User: What surface does this antibody Fv cover on its target, an HMA domain-containing protein?

Target: MKKVMKIEGMSCGHCQARVEKALSEINGVTAKVNLGKKEAVIEYSSDIKDDVFVNAVTEAGYEVVSIAEKKGLFGR

Starting design: VH: QVQLVQSGAEVKKPGASVKVSCKAFGYTLKYLVFHWVRQAPGQGLEWVGWIVLYTGYTNYAQKFQGRVTMTRDTSISTAYMELSRLRSDDTAVYYCARLSVGPTSPSIWGQGTMVTVSS VL: DIQMTQSPSSVSASVGDRVTIACRASESIYDRLNWYQQRPGKAPQLLIYAATSLYSGVPSRFSGSGSGTDFTLTINSLQPEDFATYYCQQDYSRPWTFGGGTKLEIK

Reply: It covers parts of the target's helices and the neighboring strands and loops, including acidic E8, E59 and E63, basic R18, and hydrophobic V54, V64 and I67. Numbering is sequential along each chain, not by an antibody scheme. Every structure and shift in binding described here is predicted rather than measured.

User: The first round is heavy-chain Y57R. This CDR-H2 tyrosine rests against target N55 and hydrogen-bonds to E59. How does arginine fare?

Reply: It ranks worse, so the starting design stays. Arginine keeps the contact with target N55 and forms a salt bridge with E59, but heavy-chain T104 and S105 lose their hydrogen bonds to target E8 and E63. Those losses may outweigh the new charge pair.

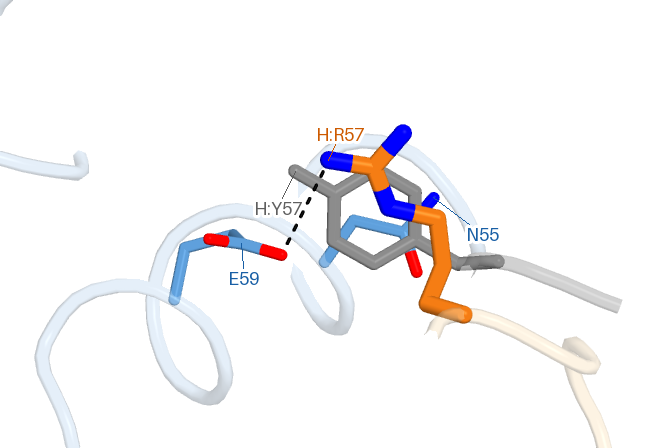
Heavy-chain Y57R near target N55 and E59, with the old side chain gray, the new one orange and target residues blue. Dashes in these pictures mark polar contacts in a single prediction; only those that persist from model to model count as bonds in the text.

User: What about heavy-chain R98H in CDR-H3, where arginine forms a salt bridge with target E63?

Reply: This change is expected to enhance affinity and is carried forward. Histidine both hydrogen-bonds to target E63 and lies against it, while heavy-chain T55 gains contact with target V54. A compact polar ring may fit this strand better than a long, flexible cation.

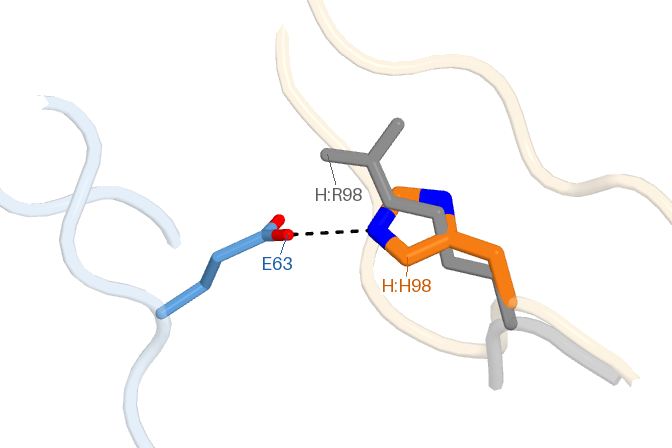
Heavy-chain R98H beside target E63.

User: Light-chain R32, in CDR-L1, hydrogen-bonds to the backbone of target G9 and G61 and leans on Y62. What does R32W do?

Reply: It ranks far worse than the best design so far. Tryptophan hydrogen-bonds to target H14 and touches R18, G61 and Y62, but the backbone bonds disappear. Arginine's ability to bridge two target loops probably matters more than aromatic surface.

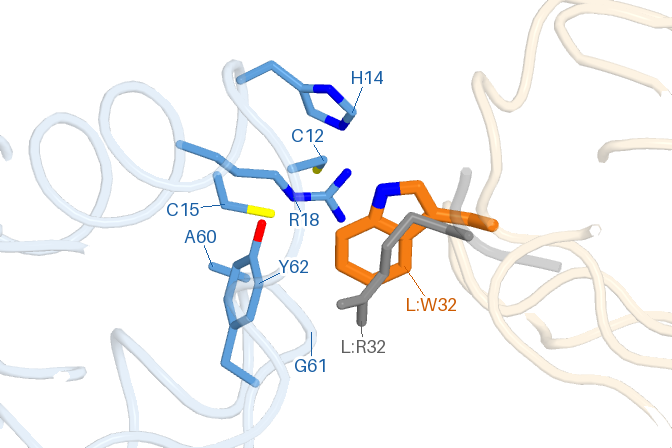
Light-chain R32W among target H14, R18, G61 and Y62.

User: And heavy-chain S100L + light-chain R32F? The CDR-H3 serine touches target E63, and the arginine holds those same loops.

Reply: The pair is expected to reduce affinity sharply and is dropped. The complex cannot be modelled reliably, so no contacts explain the result. Phenylalanine cannot donate arginine's hydrogen bonds, which fits the previous round, though leucine may also contribute.

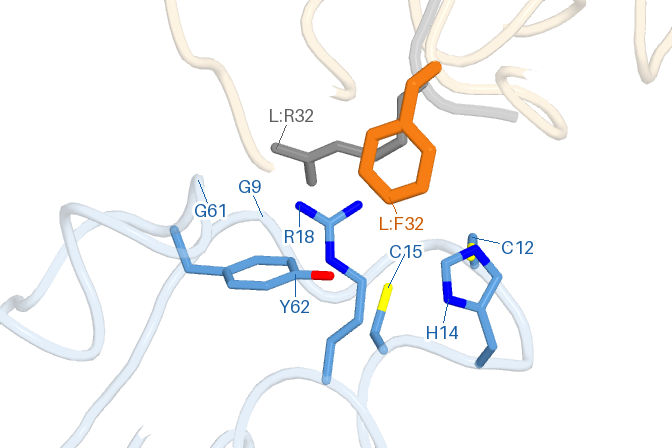
Light-chain R32F with target residues including G9, G61 and Y62.

User: Light-chain D91, in CDR-L3, only grazes target G61. How does D91G compare?

Reply: It ranks better and joins heavy-chain R98H in the best design so far. Glycine hardly reaches target G61 either, and light-chain R94 loses a hydrogen bond to the backbone of target E59, so the contacts don't explain the gain. Removing a negative charge near an acidic surface is one possible reason.

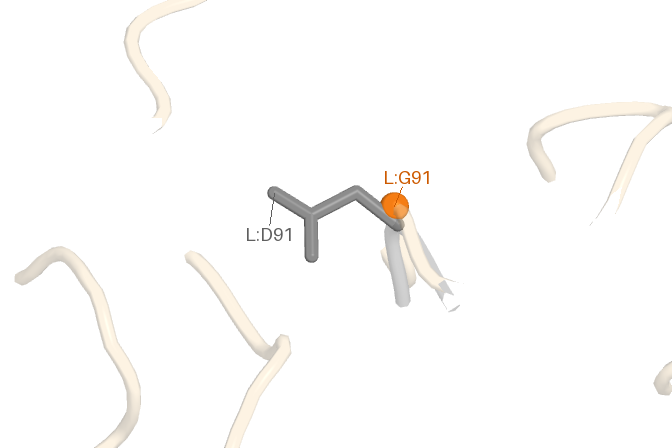
Light-chain D91G, with no target residue near enough to draw.

User: Next is heavy-chain V52I in CDR-H2, where valine just brushes target T58.

Reply: Predicted affinity is essentially unchanged, and valine stays. Isoleucine reaches target N55 and T58, but the added contact apparently brings little by itself.

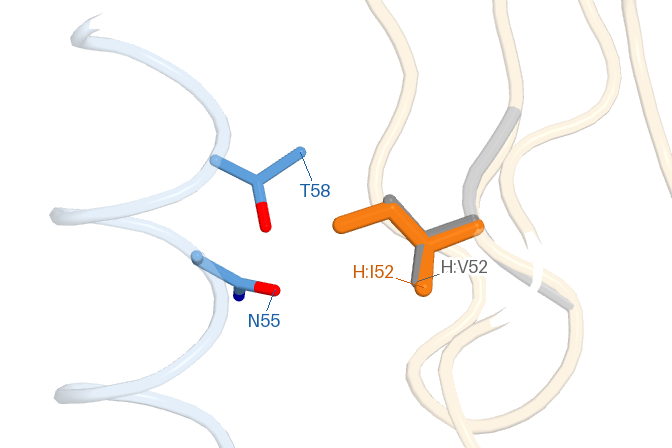
Heavy-chain V52I beside target N55 and T58.

User: What of heavy-chain T104D + light-chain W96R? The CDR-H3 threonine hydrogen-bonds to target E8 through backbone and side chain, and the CDR-L3 tryptophan covers target G61.

Reply: The pair ranks about the same and is not kept. Aspartate forms a salt bridge with target K38 but sits near the like charge of E8, while arginine scarcely meets target T58 and G61. Gains and losses may cancel.

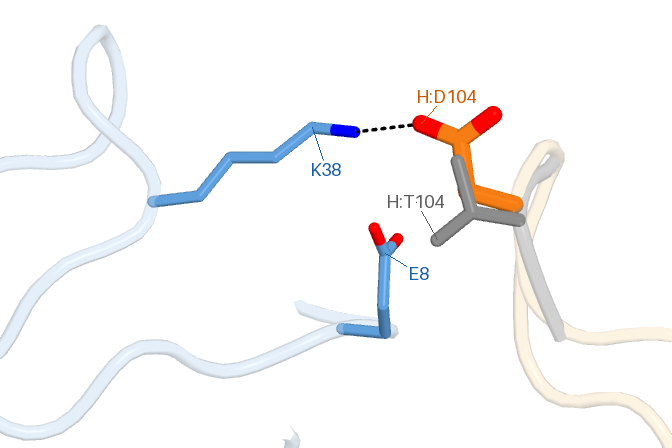
Heavy-chain T104D near target E8 and K38.

User: Then comes heavy-chain G102R + light-chain Y92D. The CDR-H3 glycine hardly contacts target E8. The CDR-L3 tyrosine hydrogen-bonds to target H14 and R18 and lies along R18.

Reply: Together they rank far worse, and neither is retained. Arginine forms a salt bridge with target E63, and aspartate forms one with target R18. However, the tyrosine's ring contact and bond to target H14 vanish, and heavy-chain V101 and P103 lose contact with target E8. The charge pairs seem a poor trade for close fit, though either change could be responsible.

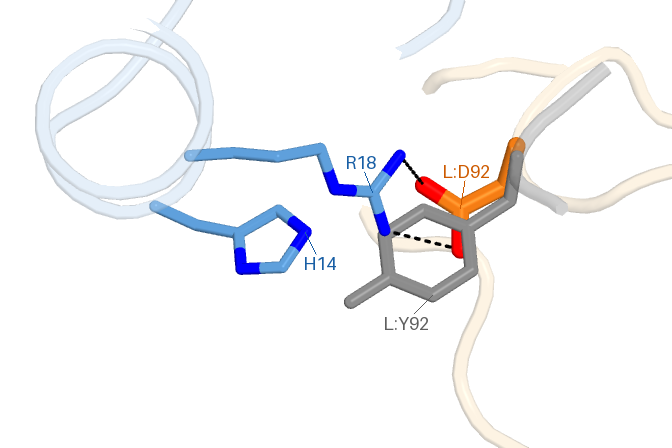
Light-chain Y92D beside target H14 and R18.

User: Heavy-chain V101, in CDR-H3, sits against target E8 and G9. What happens with V101G?

Reply: It is expected to reduce affinity, so valine remains. Glycine makes a backbone-to-backbone hydrogen bond with target G9, but the side-chain contacts go, as does the bond from heavy-chain H98 to target E63. Valine probably fills space and steadies the loop.

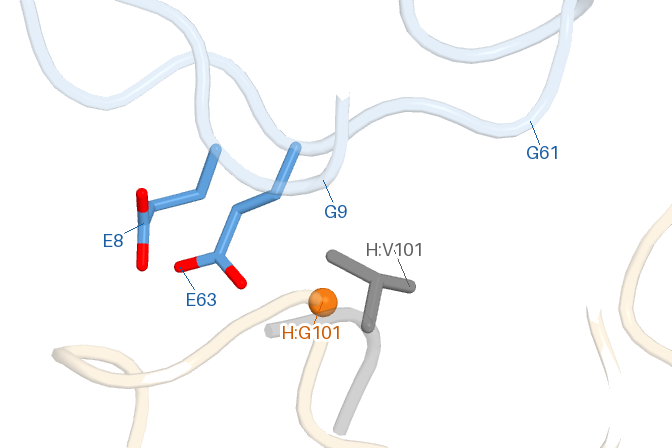
Heavy-chain V101G with target E8, G9, G61 and E63.

User: How about heavy-chain Y31I + S105K? The CDR-H1 tyrosine covers target V54, V64 and I67, and the CDR-H3 serine hydrogen-bonds to target E63.

Reply: This design ranks far worse and is set aside. Isoleucine keeps target V54 and V64 but touches S66 instead of I67. Lysine forms a salt bridge with target E63 and bonds to the V64 backbone. The hydrophobic patch may need the ring's reach, or lysine may crowd CDR-H3, where heavy-chain V101 loses contact with target E8.

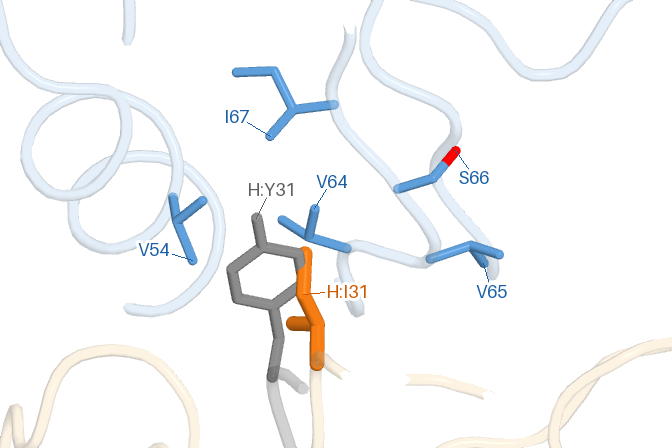
Heavy-chain Y31I near target V54, V64, S66 and I67.

User: Heavy-chain T55, in CDR-H2, nestles against target D51, V54 and N55 and hydrogen-bonds to N55. What does T55Q do?

Reply: It is expected to reduce affinity greatly, so threonine stays. Glutamine retains only the contact with target D51, and light-chain R32 loses its hold on target G61 and Y62. A short, branched side chain with a hydroxyl seems to suit this helix better than a longer amide.

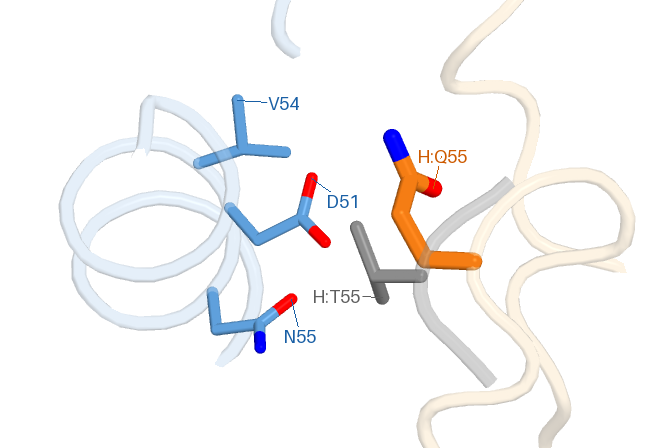
Heavy-chain T55Q beside target D51, V54 and N55.

User: And heavy-chain W50Q + V101S? The CDR-H2 tryptophan lies over target T58 and E59, and the valine meets target E8 and G9.

Reply: The combination ranks worse and is discarded. Glutamine only skims target T58, and serine hydrogen-bonds to target E63 in place of valine's contacts. Both changes remove nonpolar surface, a plausible cause, and the valine's loss echoes heavy-chain V101G.

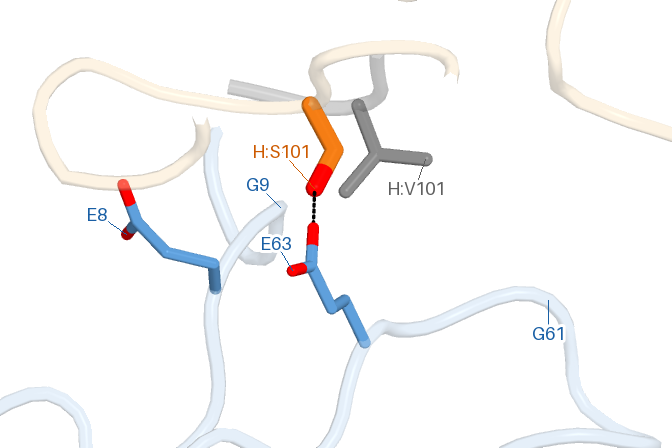
Heavy-chain V101S with target E8, G9, G61 and E63.

User: What about heavy-chain V52I + light-chain R94N? The valine grazes target T58, and the CDR-L3 arginine lies against target E59 in a salt bridge.

Reply: The pair is expected to enhance affinity, and both enter the best design so far. Isoleucine rests on target T58, and asparagine hydrogen-bonds to the backbone of target E59. That glutamate also gains a bond from heavy-chain N59 while losing one from heavy-chain Y57. Since V52I alone is neutral, the gain probably depends on the asparagine, by itself or with the isoleucine.

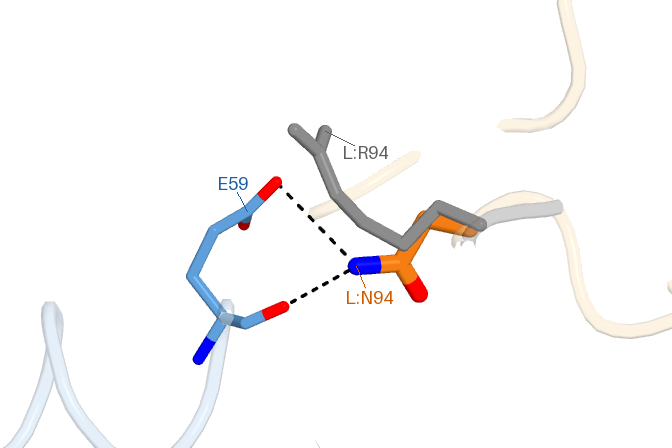
Light-chain R94N beside target E59.

User: Next is heavy-chain Y57M + light-chain D31V. The tyrosine now just rests on target N55, and the CDR-L1 aspartate hydrogen-bonds to target S11.

Reply: It ranks far worse, so both old residues remain. Methionine touches target N55 and E59, but valine cannot make the bond to target S11. The antibody shifts, and CDR-H3 loses contacts with target E8 and G9. Either old residue may help position the whole Fv.

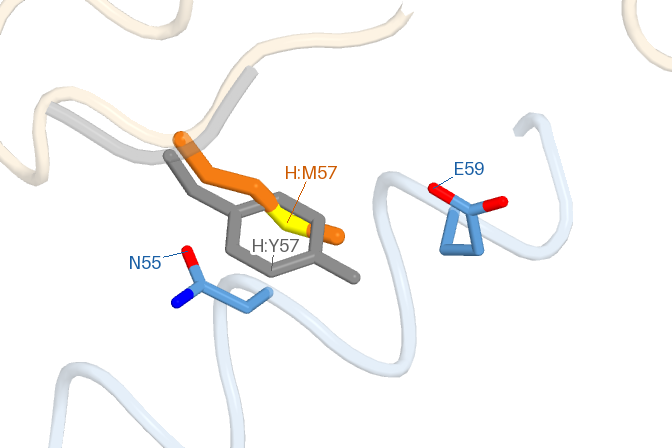
Heavy-chain Y57M near target N55 and E59.

User: How does heavy-chain P103K + light-chain G91S fare? The CDR-H3 proline sits against target E8, and the glycine scarcely reaches target G61.

Reply: These changes are expected to reduce affinity and are not adopted. Lysine only brushes target E8 and K38, and serine adds little at target G61. Heavy-chain V101 and T104 also lose contacts with target E8. Proline's rigidity may shape the loop, although an effect of the serine cannot be excluded.

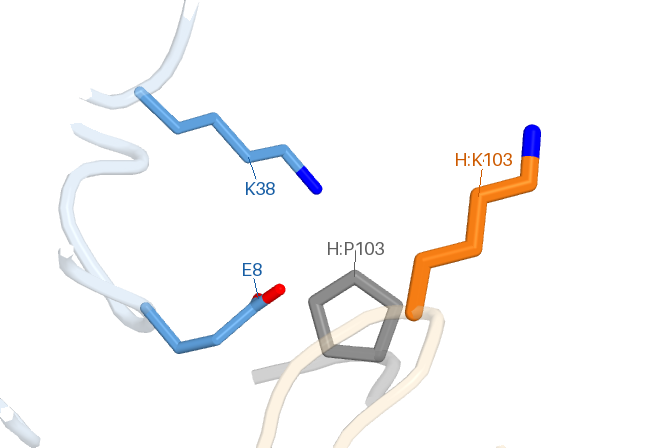
Heavy-chain P103K near target E8 and K38.

User: Which design is best overall?

Reply: The one carrying heavy-chain V52I + R98H and light-chain D91G + R94N. It ranks far better than the start, and its interface is predicted with confidence.

Final design: VH: QVQLVQSGAEVKKPGASVKVSCKAFGYTLKYLVFHWVRQAPGQGLEWVGWIILYTGYTNYAQKFQGRVTMTRDTSISTAYMELSRLRSDDTAVYYCAHLSVGPTSPSIWGQGTMVTVSS VL: DIQMTQSPSSVSASVGDRVTIACRASESIYDRLNWYQQRPGKAPQLLIYAATSLYSGVPSRFSGSGSGTDFTLTINSLQPEDFATYYCQQGYSNPWTFGGGTKLEIK

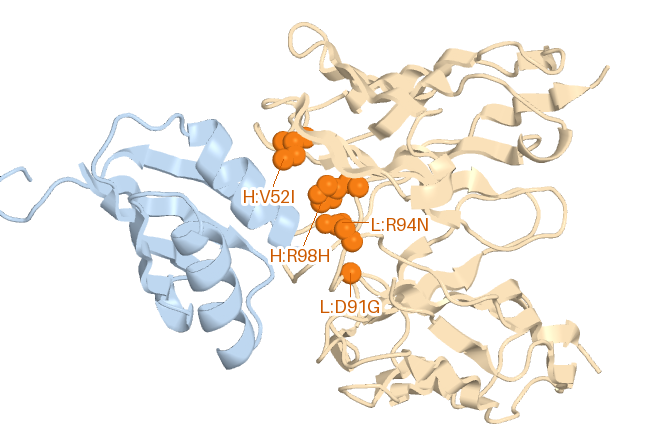
The final complex, with the target pale blue, the binder pale orange and side chains that differ from the start as orange spheres.

User: What does this target want from a binder?

Reply: The predictions favor close fit and well-placed hydrogen bonds. Single changes support light-chain R32 bridging the backbone of target G9 and G61, short, polar heavy-chain T55 at target N55, and tyrosine over arginine at heavy-chain position 57. They also support compact heavy-chain H98 at target E63, nonpolar heavy-chain V101 against target E8 and G9, and glycine over aspartate at light-chain position 91.

Paired changes suggest, less firmly, neutral light-chain N94 at target E59, rigid heavy-chain P103 at target E8, and a hydrogen-bond acceptor such as light-chain D31 at target S11. They also point to aromatic rings: heavy-chain Y31 on the hydrophobic patch, heavy-chain W50 over target T58, and light-chain Y92 along target R18.

The predictions disfavor an aromatic in place of light-chain R32, a longer side chain at heavy-chain position 55, and giving up snug contacts for salt bridges. Despite the target's glutamates, no round that introduces arginine or lysine ranks better.